# Side-chain preferences of a minibinder against cytidylate kinase

The target is cytidylate kinase from Nitrososphaerota: MLRSVIISGPPAIGKTTIAKGLANELGLKYLSGGDVLKEMAKDQGFNTDRDDFWDTEAGMSFLNIRKRNPEFDKQVDERLKKIFLNDNVIITSYTLPWLVRDGVKIWLSGSQEASAKRMTIRDHISIESAIEIVKKRYEENKMLYKKLYGFNFGDDLSVFDTVIDTDGLGPDQVLEQAKKAVRNFYDSKTTSRS

The starting design is a helical minibinder of 79 residues: MSSEEAIRLLREYFRELIKAIDRGDEEAVRRYKQKLAEVLSSNDFKGLTEEERYAVSLLADYLVEGEDIYRSLLKKFFQ

In the starting complex, binder helix 2 lies along the target stretch from Asp123 to Lys136. Helix 3 reaches target Arg122 and Arg137 and the region around Pro11, Ala12 and Lys15. Helix 4 meets a largely hydrophobic target surface formed by Leu37, Trp54, Met60 and Leu63.

Each candidate adds one mutation to the best design so far and is compared with it. All structures and binding effects are computed and await testing by experiment.

## Helices 3 and 4 and the loop between them

Leu73Phe, in binder helix 4, is predicted to be harmless but no improvement, and it is not kept. The leucine rests against target Leu63, and the phenylalanine retains that contact while extending to target Lys67. Additional hydrophobic surface here appears to bring no net benefit.

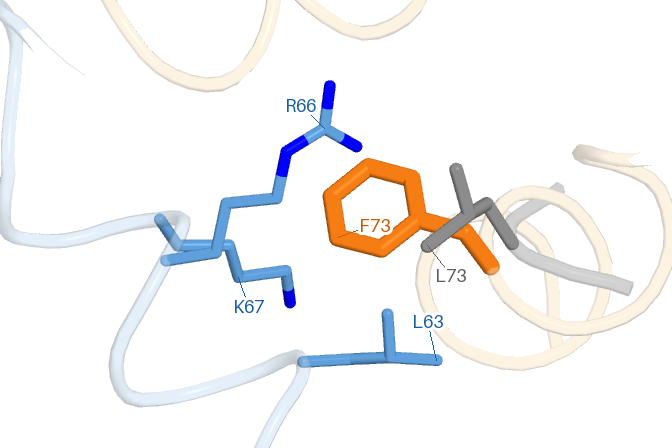
Leu73Phe is shown with the old side chain in gray, the new one in orange, and target Leu63, Arg66 and Lys67 in blue. These views use one predicted model apiece and draw its polar contacts as dashes; the description keeps to bonds found in a majority of the models.

The candidate carrying Glu67Tyr, in the loop between helices 3 and 4, is predicted to bind worse. The glutamate only grazes target Thr16, Tyr30 and Gly33, whereas the tyrosine forms hydrogen bonds with target Thr16 and Thr92. These contacts do not explain the decline, although the bulky ring or the missing charge may cost more than the new bonds return.

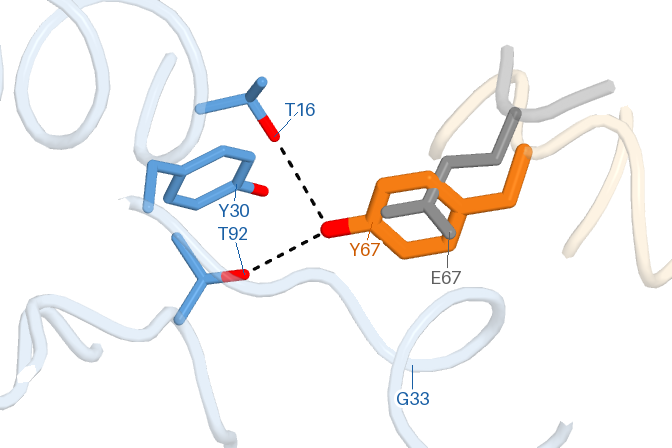
Glu67Tyr is shown with target Thr16, Tyr30, Gly33 and Thr92.

With Ala60Trp, in helix 3, predicted affinity falls sharply. The alanine sits against target Arg137, and the tryptophan spreads onto target Ile133 and Lys136 as well. Meanwhile, binder Leu40 loses its packing against Ile133 and its backbone hydrogen bond to Lys136, and binder Val64 parts from target Met119. The indole seems to win its contacts by displacing neighbors that already fit.

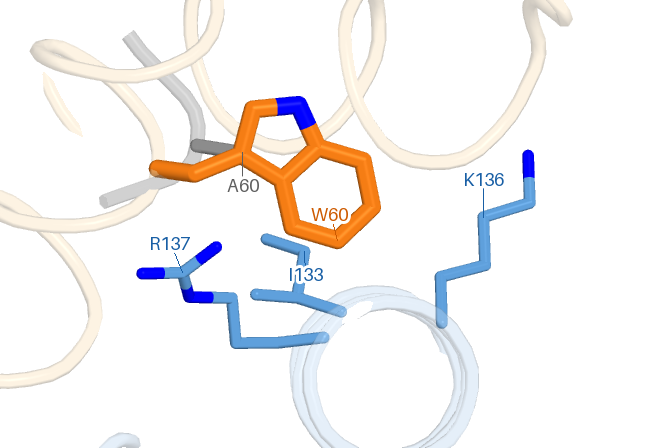
Ala60Trp appears beside target Ile133, Lys136 and Arg137.

Ser57Ile, a turn earlier in the same helix, leaves predicted binding about the same and is not adopted. The serine is only marginally in touch with target Arg137, and the isoleucine is similarly loose against Arg137 and Glu140. These charged neighbors probably offer a hydrophobic side chain little to hold. The salt bridge between binder Glu51 and target Lys67 disappears without an evident net penalty.

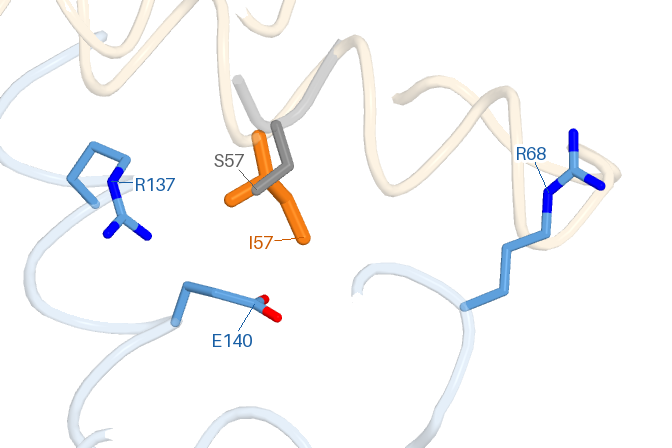
Ser57Ile is drawn with target Arg68, Arg137 and Glu140.

## Position 41 of helix 2

Ser41His is predicted to destabilize the complex severely. Binder Ser41 lies against target Ser129 and Glu132, hydrogen bonds to Ser129, and engages target Lys136 through a backbone hydrogen bond. Histidine preserves the packing but neither bond, which suggests that an imidazole cannot reproduce the close polar fit of a small hydroxyl.

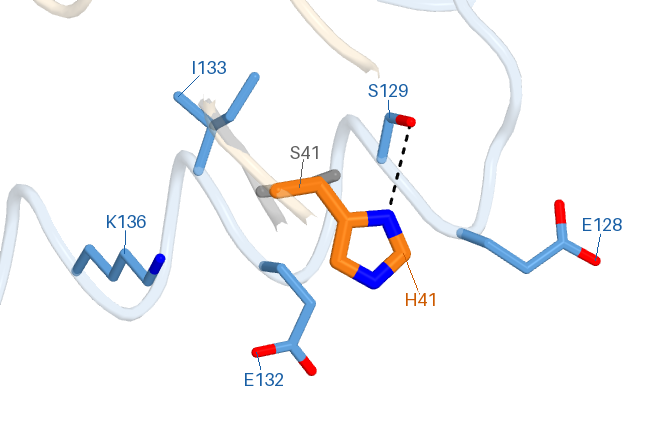
Ser41His is shown among target Glu128, Ser129, Glu132, Ile133 and Lys136.

Ser41Thr is predicted to diminish binding, though less than histidine does. The threonine touches target Glu132 and Ile133 but forms neither of the serine's hydrogen bonds, and binder Leu40 loses contact with Ile133. A hydroxyl alone is apparently insufficient, perhaps because even an added methyl group alters how it is presented. The starting design remains the best design so far.

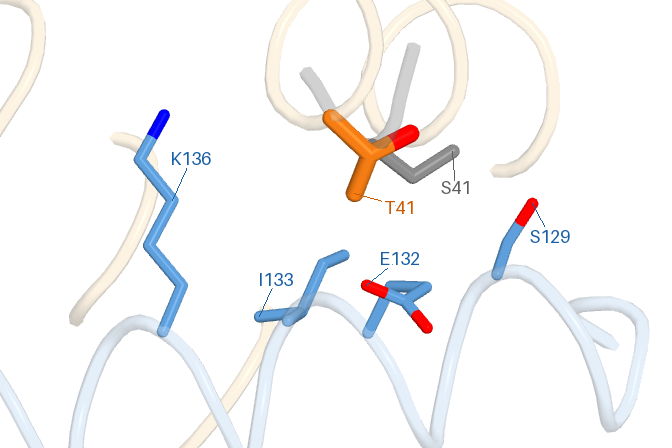
Ser41Thr appears with target Ser129, Glu132, Ile133 and Lys136.

## Helix 4 beside target Leu63

Leu73Gln is predicted to boost binding, and this candidate becomes the best design so far. Glutamine leans on target Leu63 just as leucine does, so the visible differences lie elsewhere. Binder Glu50 now meets target Lys67, binder Tyr54 meets target Ile65, and binder Glu51 exchanges its salt bridge to Lys67 for packing against target Arg66.

Glutamine offers methylene groups for packing and a polar tip that tolerates water. That combination may suit the edge of a hydrophobic patch better than leucine or phenylalanine does, but the local contacts do not establish the cause.

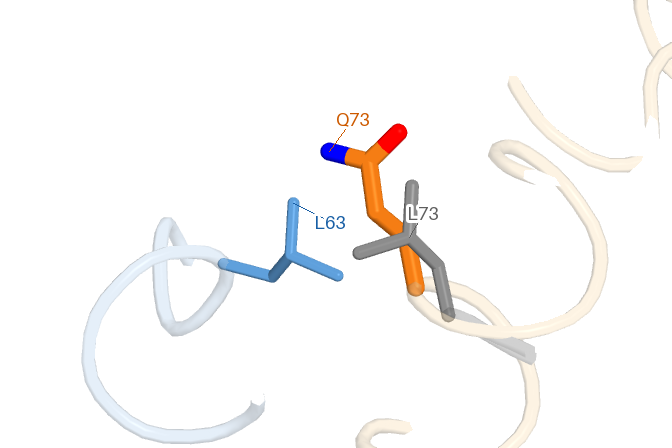
Leu73Gln is shown next to target Leu63.

## The target-facing sides of helices 2 and 3

Added to the design that now carries Gln73, Glu38Ser in helix 2 is predicted to be harmful. Both side chains merely brush target Ser129, leaving no local explanation. The packing newly acquired by binder Glu50, Glu51 and Tyr54 is lost, and the Glu51 salt bridge returns. Serine's lower helix propensity might also contribute.

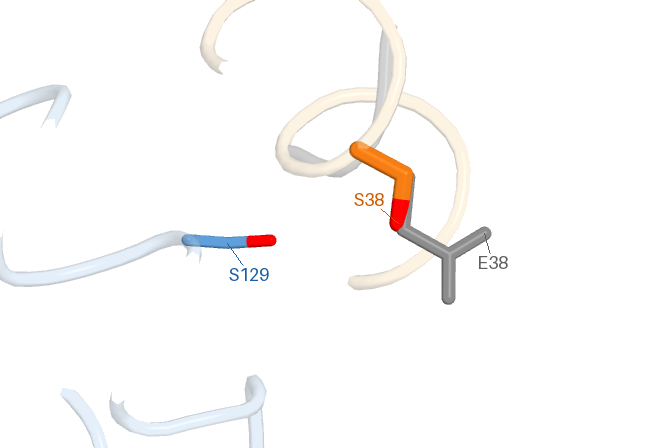
Glu38Ser is drawn beside target Ser129.

Predicted affinity falls with Lys33His, also in helix 2. The lysine lies against target Asp123 and forms a salt bridge with it, while histidine scarcely reaches Asp123 or nearby Ile125. Being shorter and mostly uncharged, histidine is probably a poor partner for this carboxylate. The recent packing of binder Glu50, Glu51 and Tyr54 is lost here too.

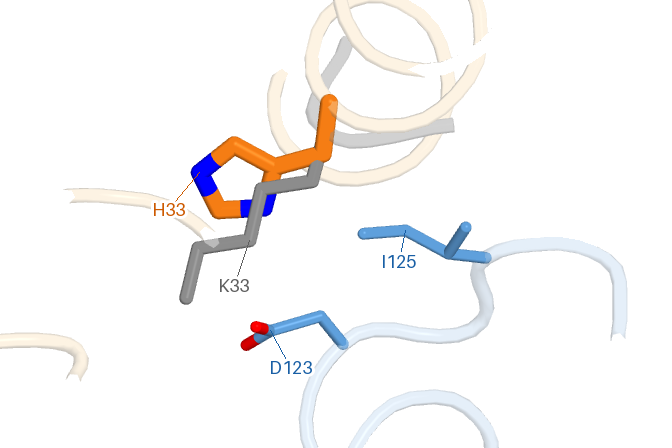
Lys33His is shown with target Asp123 and Ile125.

The Ala37Lys candidate is predicted to bind far worse. The alanine, in helix 2, sets its methyl group against target Ile125. No reliable pose emerges for the mutant, so its contacts cannot be described. One plausible reading is that a long, charged side chain has no room where the helix approaches a hydrophobic residue so closely.

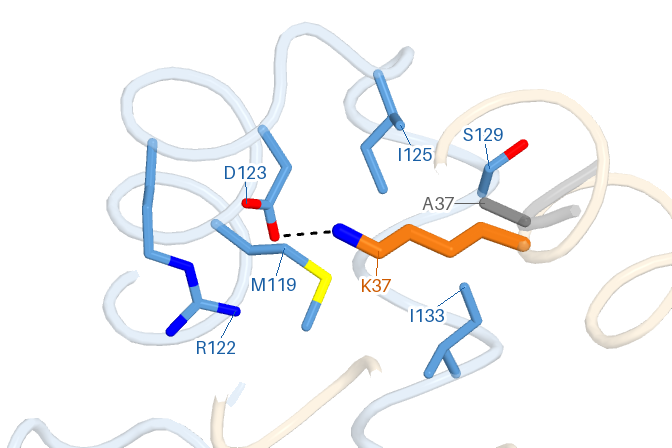
Ala37Lys appears with target Met119, Arg122, Asp123, Ile125, Ser129 and Ile133.

Tyr54Trp, in helix 3, is predicted to diminish binding. In the best design so far, the tyrosine lies along target Ile65, Arg66, Lys67 and Arg68, whereas tryptophan finds no consistent contact. Binder Glu50 and Glu51 also lose their packing, and binder Ser57 loses a hydrogen bond to target Arg68. The larger ring system seems unable to settle on the same surface.

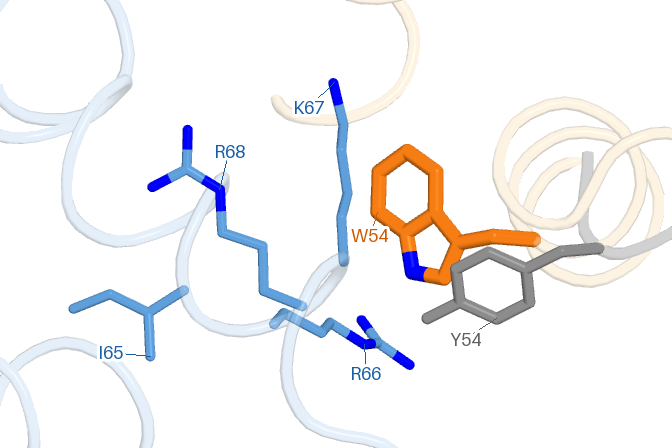
Tyr54Trp is drawn with target Ile65, Arg66, Lys67 and Arg68.

Back in helix 2, Ser41Tyr is predicted to be very harmful. The tyrosine still contacts target Ser129 and Glu132, but the hydrogen bond to Ser129 is gone. Binder Val64 gains contact with target Ile133 and Arg137, while binder Glu50, Glu51 and Tyr54 lose packing. Histidine, threonine and tyrosine are all larger than serine and all forfeit the Ser129 bond, which points to a need for both small size and precise geometry.

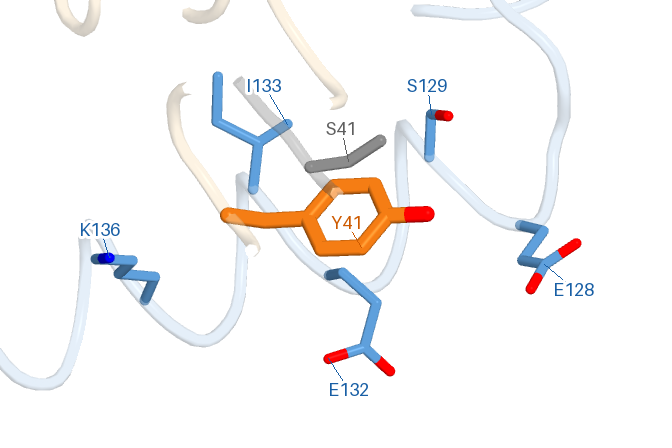
Ser41Tyr is shown among target Glu128, Ser129, Glu132, Ile133 and Lys136.

Asp61Pro, within helix 3, is predicted to destabilize the complex greatly. The aspartate's salt bridge to target Arg137 gives way to simple packing. Binder Leu40 and Asn43 lose their backbone hydrogen bonds to target Lys136, and Leu40 also leaves target Ile133. A restored salt bridge from binder Glu51 and a contact between binder Val64 and Arg137 do not compensate. Proline removes a charge and tends to distort helices, and this candidate cannot separate the two effects.

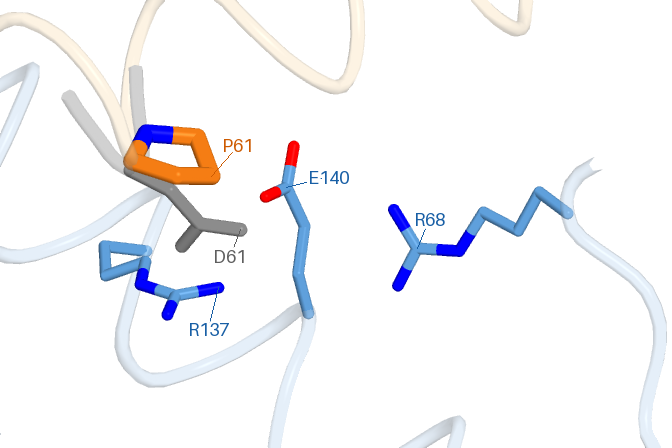
Asp61Pro appears with target Arg68, Arg137 and Glu140.

## Packing along helices 3 and 4

Predicted affinity falls steeply with Ile69Ala, in helix 4. The isoleucine fits against target Leu37, Trp54 and Leu63, but alanine makes only a glancing contact with target Gly34. Polar contacts appear elsewhere, including a hydrogen bond from binder Gln73 to target Arg66, while binder Glu50, Glu51 and Tyr54 lose packing. The likeliest cause of the decline is that a methyl group cannot cover the hydrophobic patch.

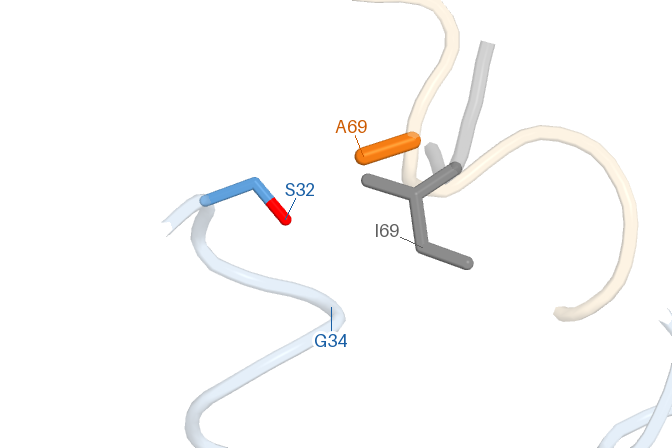
Ile69Ala is shown with target Ser32 and Gly34, with the old binder superimposed on the new pose.

Ala60Val, in helix 3, gives a candidate that is predicted to bind worse. Valine touches target Arg137 as alanine does. Binder Gln34 and Ile69 gain packing against target Ser126 and Gly34, respectively, while binder Glu50, Glu51 and Tyr54 again lose contacts. Together with the heavier penalty for tryptophan, this suggests that the cost at position 60 grows with side-chain size.

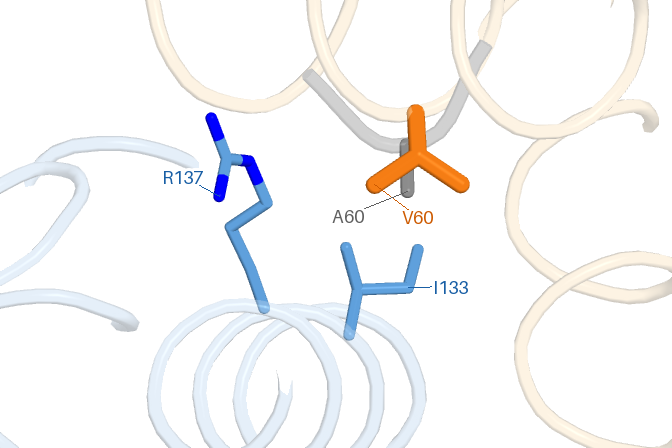
Ala60Val is drawn beside target Ile133 and Arg137.

Lys76Val, in helix 4, is predicted to stabilize the complex and joins Leu73Gln in the best design so far. The lysine contacts target Met60 and Asn64. Valine keeps both, adds target Leu63 and Lys67, and makes a backbone hydrogen bond to Lys67. A compact nonpolar group plausibly suits Met60 and Leu63, and removing a positive charge near Lys67 may also help.

Elsewhere, binder Ser41 regains its backbone hydrogen bond to target Lys136, binder Glu51 recovers its salt bridge, and binder Glu67 hydrogen bonds to target Thr16. The packing that binder Glu50, Glu51 and Tyr54 gained with Leu73Gln disappears even in this improved candidate, so its loss alone is a weak explanation for the earlier declines.

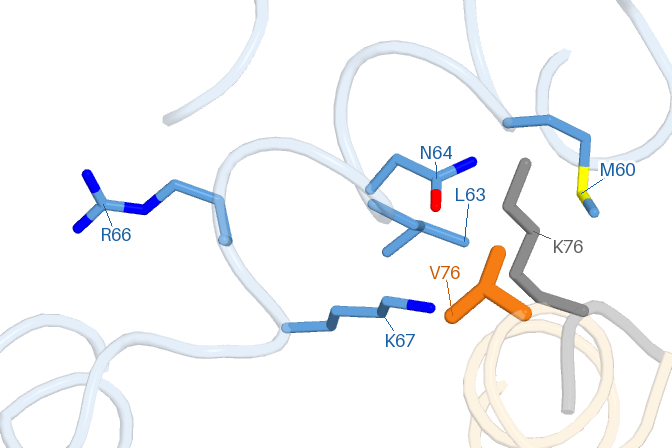
Lys76Val is shown with target Met60, Leu63, Asn64, Arg66 and Lys67.

## The rim near target Lys136

Ser42Trp, at the end of helix 2, is predicted to be neutral and is not carried forward. Serine and tryptophan both only skim target Lys136, so the added bulk probably points away from the interface. Binder Ser41 loses its hydrogen bond to target Ser129 without a clear penalty, which suggests that the mutations at position 41 suffer from crowding and not merely from losing that bond.

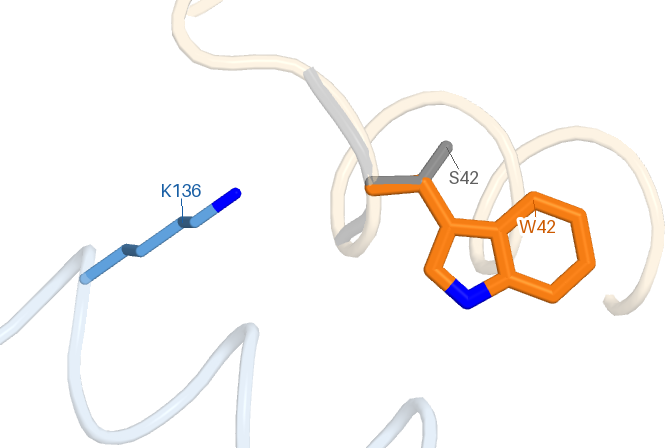
Ser42Trp appears beside target Lys136.

## The interface as a whole

The best design overall carries Leu73Gln/Lys76Val. It is predicted to bind far better than the starting design, and its interface is modelled with confidence.

Its sequence is: MSSEEAIRLLREYFRELIKAIDRGDEEAVRRYKQKLAEVLSSNDFKGLTEEERYAVSLLADYLVEGEDIYRSQLKVFFQ

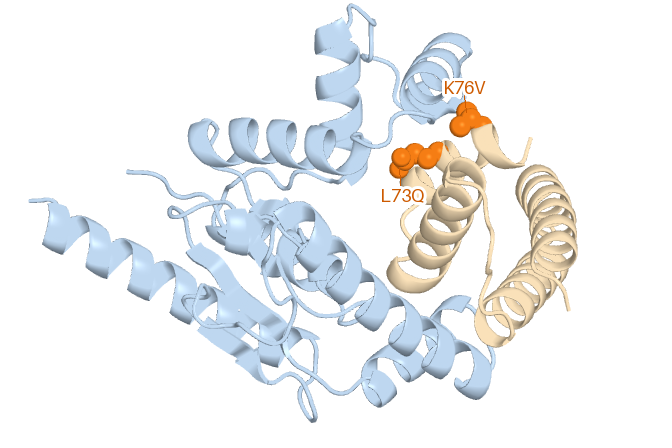
The whole final complex shows the target in pale blue, the binder in pale orange, and the Leu73Gln/Lys76Val side chains as orange spheres.

On binder helix 4, the predictions favor a substantial hydrophobic side chain at position 69 against target Leu37 and Trp54, a compact nonpolar one at 76 against target Met60 and Leu63, and glutamine over leucine or phenylalanine at 73. On helices 2 and 3, they favor small residues at Ala37, Ser41 and Ala60, along with complementary charges: binder Lys33 for target Asp123 and binder Asp61 for target Arg137. Binder Val64 against target Pro11, Ala12 and Met119, and binder Glu65 paired with target Lys15, feature in both the starting and final models, although no mutation tests them.

The predictions argue against enlarging binder positions 37, 41 or 60, shrinking Ile69 to alanine, or replacing Asp61 with proline. They also favor retaining binder Glu38, Tyr54 and Glu67 over the alternatives tried, and they offer no reward for extra hydrophobic bulk at positions 42, 57 or 73.